# Stepwise Substitutions in a Nanobody Facing a Cyanobacterial DUF1311 Domain

The target was a DUF1311 domain-containing protein from Cyanophyceae, and the binder was a nanobody of 114 residues. All structures and all outcomes below were computed; nothing was measured at the bench.

Target sequence: MIGGSMKQQHIAWVTGLAIALGVSLVGHKTQTLQAQAPNVDCQAPRGTPEYNYCAQEHYAEVDTKLNRVYQDWKERLNPAAQTKLTDAALDWIDYRDAHCAFDVREAIGGTGYSAYLNDCLASLTEARTAELEYQTTLIP

Starting nanobody sequence: QVQLQESGGGLVQAGGSLRLSCAASGSTLRGATAGWYRQAPGKQREFVAISAFQLLIYAGSVKGRFTISRDNAKNTVYLQMNSLEPEDTAVYYCNVKVDLRDYWGQGTQVTVSA

Backbone model:
């Protein structure tokens, strides 16, 4: 069974500021093509490229928290319970992927698709984290 | 078009180690779910390890012995396999999900001799 989910990053724009070989027609300073760290303020993103970037960074952040909560919970369980938690994690990934495929279906092919997908993944990831945290409060 | 190329398989004695690599082209692995599955002769393909971005999930049979990791700069996912047992003998497949579509490598043979 394939339980994995994939996300495509639109990182071409992040790494691919064109190294213009000098653009004399624009009358501006020569812009290097080498990648710079993105200068994006995710409290005030501008336009679709910045929304896409910020959505992915948010998903990365909440996914990191989920992993910490999941691993901490798993380590406190006996082997039989670890097996059940593992199975639940695989089924949750399948559910997350199927739900987000449905949720973002209208954005397929659009320039904002990455933001919609990452926002959906982040929302479900936050919800799952809360579910696991609640379960840890049920242990005596 | 996403293409996956596995490498690093081979013959190893029980207790040994191997590192499998899966190099992706045609799309970035950053943010993608990537994983390893295996299929022994006459058996169904089974889950080994998944990295859903940072979330890591391992099959119980490989817990503590196998480690999935990735290097986004090389667009590659790895499976470090330690303390190999004859029961680990299988064809190992890399899986990556890009835009919610699954892509599979051609597989690499791992054979663990007693």
């Amino acid at each position: 069974m394939i339980g994995g989910s994939m996300k495509q990053q639109h990182i071409a724009w992040v790494t691919g500021l064109a190294i213009a070989l000098g653009v004399s027609l624009v009358g501006h300073k020569t812009q290097t093509l080498q990648a710079q760290a993105p200068n994006v303020d995710c409290q005030a993103p501008r336009g679709t490229p910045e929304y896409n970037y910020c959505a992915q960074e948010h998903y990365a952040e909440v996914d990191t928290k989920l992993n910490r909560v999941y691993q901490d919970w798993k380590e406190r369980l006996n082997p039989a319970a670890q097996t059940k938690l593992t199975d639940a994690a695989l089924d949750w990934i399948d559910y997350r992927d199927a739900h987000c495929a449905f949720d973002v279906r209208e954005a397929i092919g659009g320039t904002g698709y990455s933001a919609y997908l990452n926002d959906c993944l982040a929302s479900l990831t936050e919800a799952r984290t809360a579910e696991l945290e609640y379960q840890t409060t049920l242990i005596p | 078009q996403v293409q996956l190329q596995e490498s690093g398989g081979g013959l190893v004695q029980a207790g040994g180690s191997l590192r499998l690599s899966c190099a992706a082209s045609g799309s970035t692995l950053r943010g993608a779910t990537a994983g390893w599955y295996r299929q022994a002769p006459g058996k169904q393909r089974e889950f080994v390890a998944i990295s859903a971005f940072q979330l890591l999930i391992y099959a119980g049979s490989v817990k503590g012995r196998f480690t999935i990791s990735r290097d986004n700069a090389k667009n590659t996912v790895y499976l470090q396999m330690n303390s190999l047992e004859p029961e680990d003998t299988a064809v190992y497949y890399c899986n990556v999900k890009v835009d919610l579509r699954d892509y599979w490598g051609q597989g690499t043979q791992v054979t663990v001799s007693a």

Residues are numbered sequentially along each chain as shown, not by an antibody numbering scheme.

The nanobody covered a largely helical surface of the target. Part of that surface was greasy, with Y59, A60, L66, Y70, A89, L90, W92, I93, A101 and L117. Polar and charged target residues were set among these, including Q56, E57, D63, N67, Q82, R96 and D97.

In the starting model, the CDR2 of the binder lay across the greasy part. F53 packed against Y59 and A60, L55 against L66, N67, Y70 and W92, and I57 against A89, L90 and I93. The backbones of Q54, L55 and L56 hydrogen-bonded to D63, N67 and Q71. In CDR1, R30 paired with E57 and hydrogen-bonded to Q56, while T33 hydrogen-bonded to R96. In CDR3, K97 formed a salt bridge with D97, D99 packed against Y113, and L100 rested on D97, A101 and L117. Two framework residues also took part: F47 packed against L90, and K63 hydrogen-bonded to Q82.

Each mutant below was compared with the working design, meaning the best design up to that point.

## 1. L56M and L100I

The substitutions L56M in CDR2 and L100I in CDR3 were made together, and the double mutant was predicted to be harmful. The working design remained the starting nanobody. Residue 56 kept its backbone hydrogen bonds to N67 and Q71 as methionine. At position 100, leucine had packed against D97, A101 and L117, whereas isoleucine kept only A101. The differently branched side chain may have filled this spot less well, but the binding pose also shifted, and the two changes were not separated.

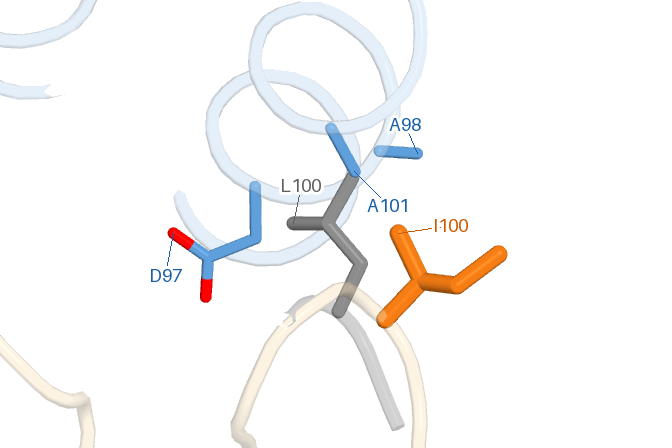
Close-up of L100I with target residues D97, A98 and A101 (old side chain gray, new one orange, target residues blue), the old binder being laid onto the new pose. The close-ups each come from a single predicted structure, whose polar contacts are dashed; some don't hold up in repeat predictions, and the text doesn't count them.

## 2. D99G

The substitution D99G, in CDR3, underperformed in silico and was not carried forward. D99 had packed against Y113 of the target; G99 made only marginal contact with it. The pose moved as well, and neighboring L100 lost its packing on D97. Glycine has no side chain to offer Y113, which is a plausible reason for the predicted loss.

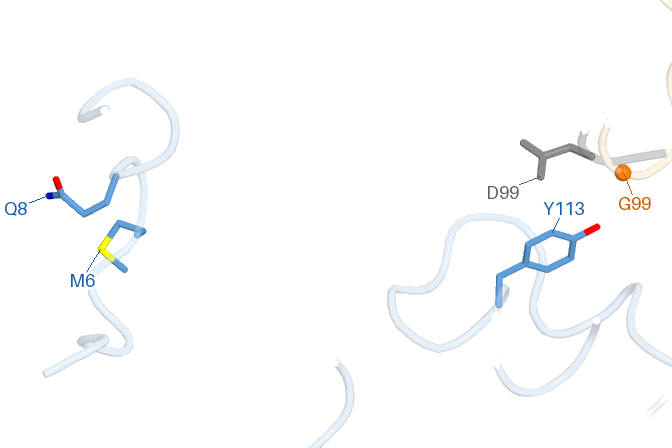
Close-up of D99G with target residues M6, Q8 and Y113.

## 3. V98S

V98S, another CDR3 substitution, was predicted to be harmful, so the working design stayed the same. Neither the valine nor the serine held a lasting contact with the target. The pose shifted, and F53 even gained packing on D63. The contacts therefore do not explain this result.

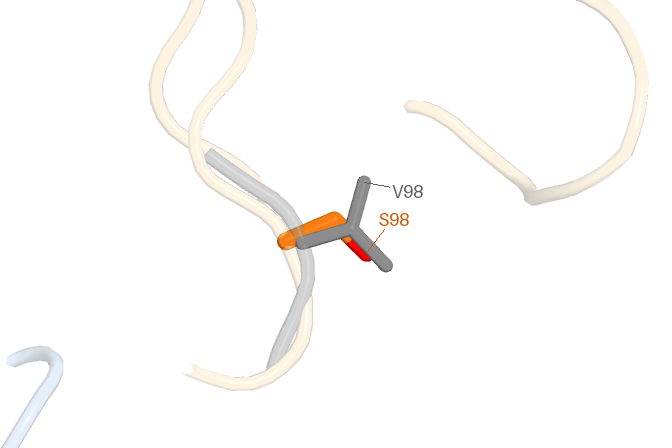
Close-up of V98S, with the old binder laid onto the new pose and no target residue close enough to be drawn.

## 4. G31S

The CDR1 substitution G31S was predicted to be helpful, and the mutant became the working design. G31 had only grazed Y59. S31 packed against Q56 and Y59 and hydrogen-bonded to N118. The pose shifted, and R30 gave up its hydrogen bond to Q56. A small polar side chain probably suited this site because it could reach N118 without demanding much room.

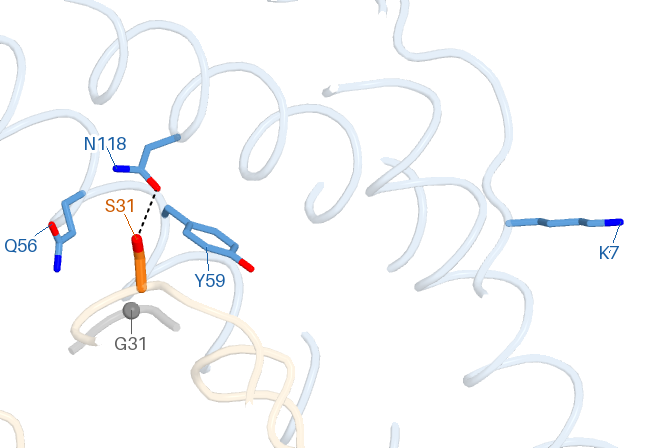
Close-up of G31S with target residues K7, Q56, Y59 and N118.

## 5. R30F and F53L

R30F in CDR1 and F53L in CDR2 were introduced together, and the double mutant outperformed the working design in silico, taking its place. By this stage R30 made only slight contact with Q56, whereas F30 packed against both Q56 and Y59. L53 kept the packing of F53 on Y59 and A60 and added D63.

Changes also appeared elsewhere as the pose shifted. S31 exchanged Y59 for L117, T33 gained a hydrogen bond to D97, and the backbone of Q54 gained one to N67. In return, A52 lost its packing on I93 and Q54 its packing on D63. An aromatic ring at position 30 may have matched Y59 better than a charged chain did, though the predicted gain belongs to the pair.

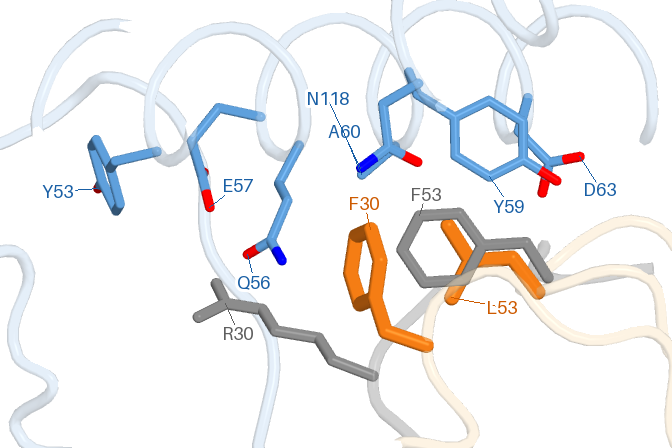
Close-up of F53L and R30F with target residues Y53, Q56, E57, Y59, A60, D63 and N118.

## 6. F30Y and L56I

The pair F30Y and L56I, in CDR1 and CDR2, was predicted to be harmful and was set aside. F30 had packed against Q56 and Y59; Y30 kept only Q56. Residue 56 again retained its backbone hydrogen bonds to N67 and Q71.

A52 gained a backbone hydrogen bond to Y59 and packing on I93, and Q54 regained packing on D63. Against this, S31 lost L117 and I57 lost I93. The added hydroxyl of tyrosine may have fitted poorly beside Y59, but L56I could also have contributed.

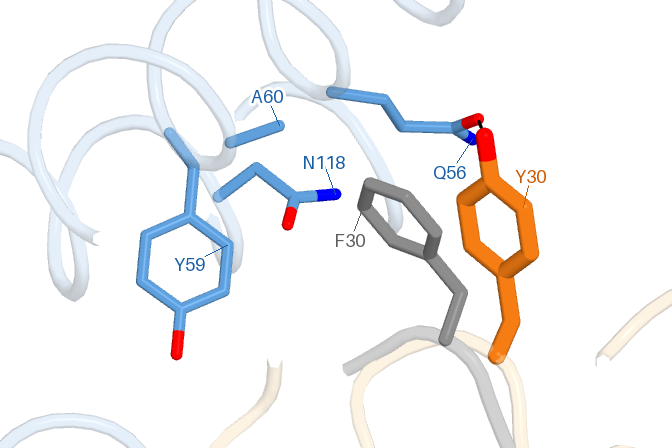
Close-up of F30Y with target residues Q56, Y59, A60 and N118.

## 7. L55R and K97Q

L55R in CDR2 and K97Q in CDR3 were combined, and the mutant was predicted to be strongly harmful. The working design was unchanged. In it, L55 packed against L66, N67, Y70, W92 and I93 and made a backbone hydrogen bond to D63, while K97 formed salt bridges with D94 and D97.

The mutant could not be placed on the target with confidence, so its own contacts cannot be read. A charged arginine would be expected to sit badly among greasy residues, and glutamine lacks the charge needed for a salt bridge. How much each change cost remains unknown.

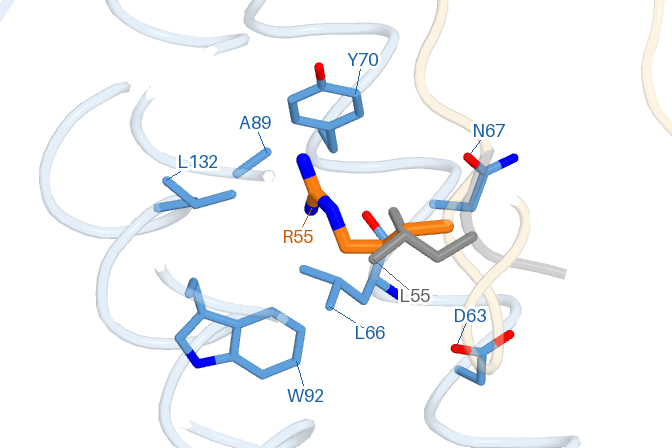
Close-up of L55R, laid onto the earlier design's pose, with target residues D63, L66, N67, Y70, A89, W92 and L132.

## 8. S31N

S31N, in CDR1, underperformed in silico, leaving serine in the working design. S31 had packed against L117 and hydrogen-bonded to N118. N31 kept the bond to N118 but packed against Y59 instead of L117.

With the shift in pose, T33 lost its hydrogen bond to D97, and L55 lost packing on W92 and I93. A52 gained a backbone hydrogen bond to Y59, and L100 gained packing on L117. Asparagine is also polar but larger than serine, and that extra size may have been enough to disturb the fit.

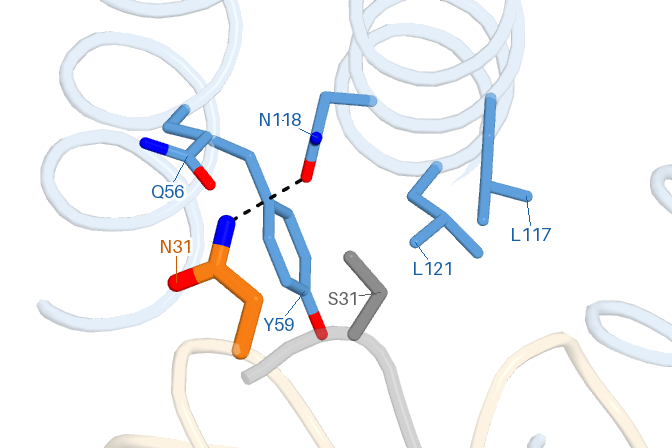
Close-up of S31N with target residues Q56, Y59, L117, N118 and L121.

## 9. S31R

At the same position, the substitution S31R was predicted to be harmful and was not kept. R31 packed against L117, N118 and L121, a broader contact than serine had made, but the hydrogen bond to N118 was gone. The pose shifted, T33 lost its hydrogen bond to R96, and K97 lost both its packing on D97 and its salt bridge with that residue. The bulk of arginine may have gained local contact at the expense of the rest of the interface.

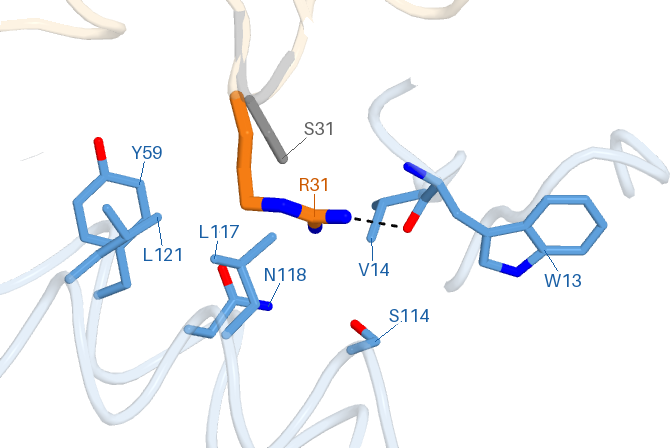
Close-up of S31R with target residues W13, V14, Y59, S114, L117, N118 and L121, the old binder being laid onto the new pose.

## 10. F30L and S31G

The adjacent CDR1 substitutions F30L and S31G were made together and were predicted to be strongly harmful, so neither was retained. F30 had packed against Q56 and Y59, and S31 had held L117 and N118. In the mutant, whose pose shifted, neither L30 nor G31 kept a stable contact with the target. Losing the aromatic ring and the serine side chain together may have left this end of the binder without a hold.

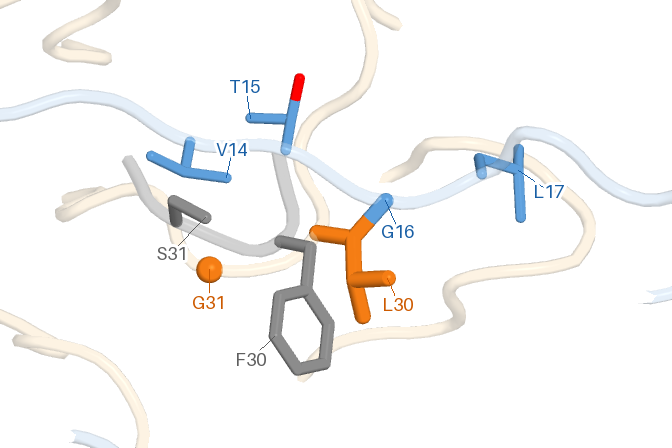
Close-up of F30L and S31G with target residues V14, T15, G16 and L17, the old binder being laid onto the new pose.

## 11. F30L and L56I

F30L was next paired with L56I in CDR2, and this mutant also underperformed in silico; the working design stood. L30 packed against Q56 but not Y59, while residue 56 kept its backbone hydrogen bonds to N67 and Q71.

The pose shifted. S31 lost L117, T33 lost its hydrogen bond to D97, and K97 lost its salt bridge with D94. Gains at A52, which reached Y59 and I93, and at D99, which packed against Y113, did not offset the predicted loss. Leucine lacks the aromatic ring of phenylalanine, which may explain the missing contact with Y59, though the share due to L56I is unknown.

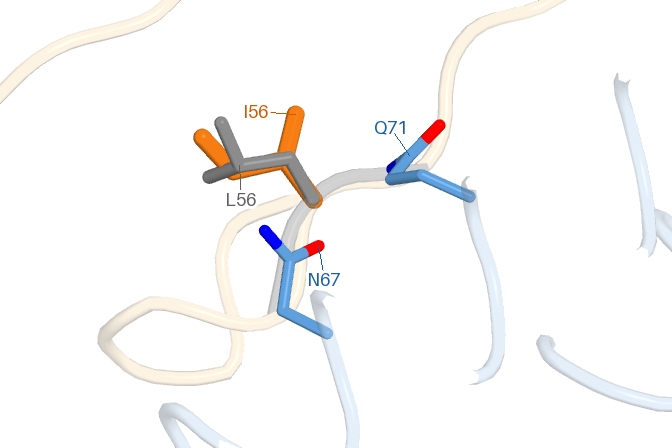
Close-up of L56I with target residues N67 and Q71.

## 12. Q54V and L55F

The neighboring CDR2 substitutions Q54V and L55F were predicted to be helpful together, and the double mutant became the working design. Q54 had made backbone hydrogen bonds to D63 and N67. V54 kept the one to D63 and packed against D63, T64 and N67. F55 retained the backbone bond to D63 and the packing on L66, N67, Y70 and W92, though not on I93.

The pose shifted, the backbone of L53 gained a hydrogen bond to D63, and I57 lost Y70. The greasy surroundings of position 55 plausibly accommodate an aromatic ring, but the predicted benefit cannot be divided between the two changes.

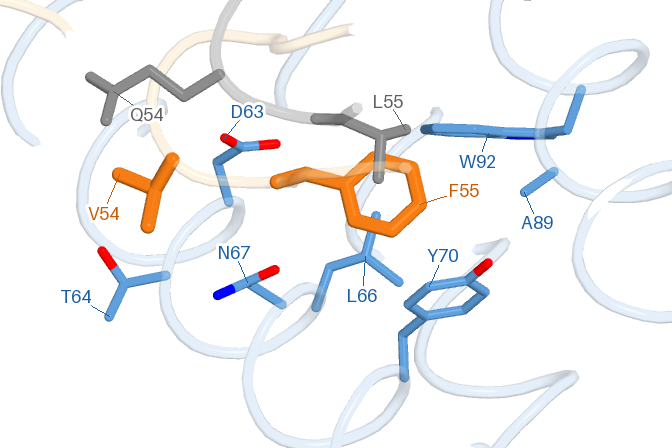
Close-up of L55F and Q54V with target residues D63, T64, L66, N67, Y70, A89 and W92.

## 13. I57Y

The single CDR2 substitution I57Y was predicted to be strongly harmful and was rejected. I57 had packed against A89 and L90. With tyrosine there, no reliable placement on the target emerged, so no new contacts can be described. Tyrosine is larger and more polar than isoleucine, and may simply not have fitted beside these two residues.

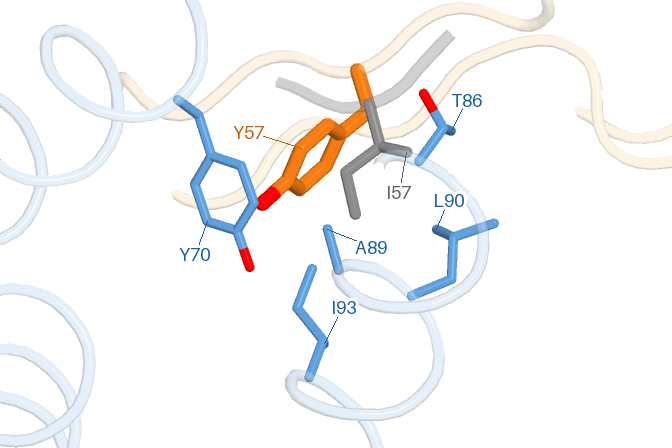
Close-up of I57Y with target residues Y70, T86, A89, L90 and I93.

## 14. Y58W and R101N

Y58W in CDR2 and R101N in CDR3 were predicted to be harmless as a pair: binding was expected to be about the same, and the working design was kept. Y58 had only brushed K74 and T86. W58 hydrogen-bonded to Q71, packed against K74 and made a backbone hydrogen bond to it. Residue 101 had no stable target contact in either form.

As the pose shifted, L53 lost its backbone hydrogen bond to D63, V54 its packing on D63, and K63 its hydrogen bond to Q82. The new contacts of tryptophan may have been balanced by these losses.

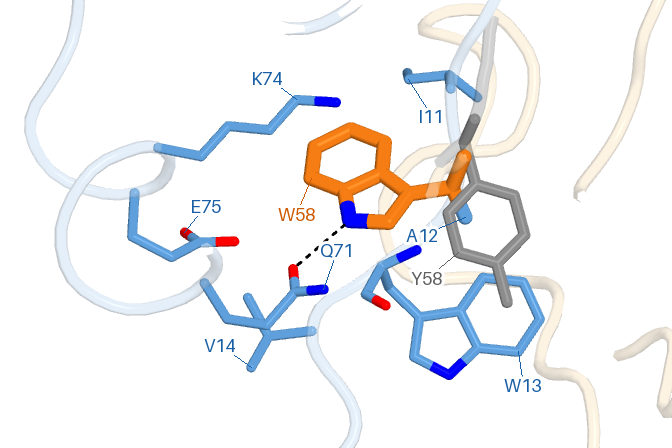
Close-up of Y58W with target residues I11, A12, W13, V14, Q71, K74 and E75.

## 15. I57M and K97L

I57M in CDR2 and K97L in CDR3 were combined, and the mutant was predicted to be strongly harmful; it was not carried forward. I57 had packed against A89 and L90, and K97 had formed salt bridges with D94 and D97. The mutant adopted a different pose in which neither M57 nor L97 held a stable contact. Leucine carries no charge to pair with the two aspartates, a likely contributor, but the effect of I57M was not isolated.

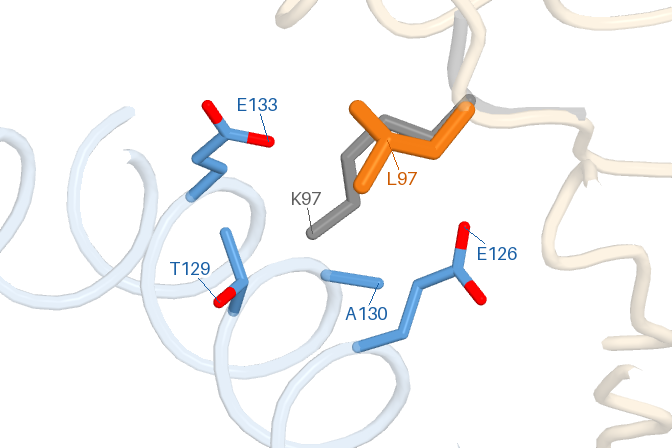
Close-up of K97L with target residues E126, T129, A130 and E133, the old binder being laid onto the new pose.

## The resulting design

The best design overall was the one reached with Q54V and L55F. It carried R30F, G31S, F53L, Q54V and L55F, and was predicted to bind far better than the starting nanobody.

Sequence of the best design: QVQLQESGGGLVQAGGSLRLSCAASGSTLFSATAGWYRQAPGKQREFVAISALVFLIYAGSVKGRFTISRDNAKNTVYLQMNSLEPEDTAVYYCNVKVDLRDYWGQGTQVTVSA

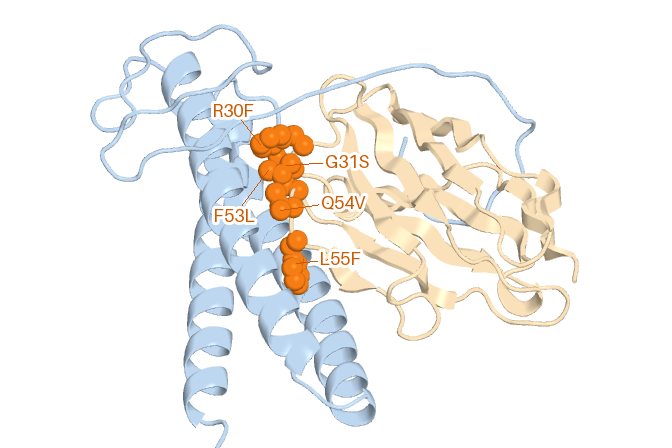
The whole complex, with the target in pale blue, the binder in pale orange and the side chains that differ from the start as orange spheres.

## What this target wants from a binder

The predictions favor a greasy CDR2 laid across the target's helices. Position 55 needs a large hydrophobic side chain facing L66, Y70 and W92: leucine and phenylalanine both served, while arginine appeared only in a strongly harmful pair. Position 57 favors isoleucine against A89 and L90. Tyrosine alone was strongly harmful there, and methionine failed in combination. Leucine at 53 and valine at 54 fit the area around Y59, A60, D63 and T64, though each arrived with a partner.

In CDR1, position 31 calls for a small polar residue. Serine reached N118 and outperformed glycine, while the larger asparagine and arginine each underperformed alone. Phenylalanine is favored at 30, near Q56 and, in the final model, N118; tyrosine and leucine did worse there, but always alongside another change.

In CDR3, a positive charge at 97 suits D94 and D97. Both uncharged replacements came in strongly harmful pairs, so the evidence is suggestive only. D99 and V98 are best left alone, although the contacts give no reason for V98. Leucine at 100 and at 56 also seems worth keeping, with the caveat that neither was tested singly.

Above all, the predictions advise against bulk at position 31, against tyrosine at 57, and against giving up the charge at 97 without testing that change by itself.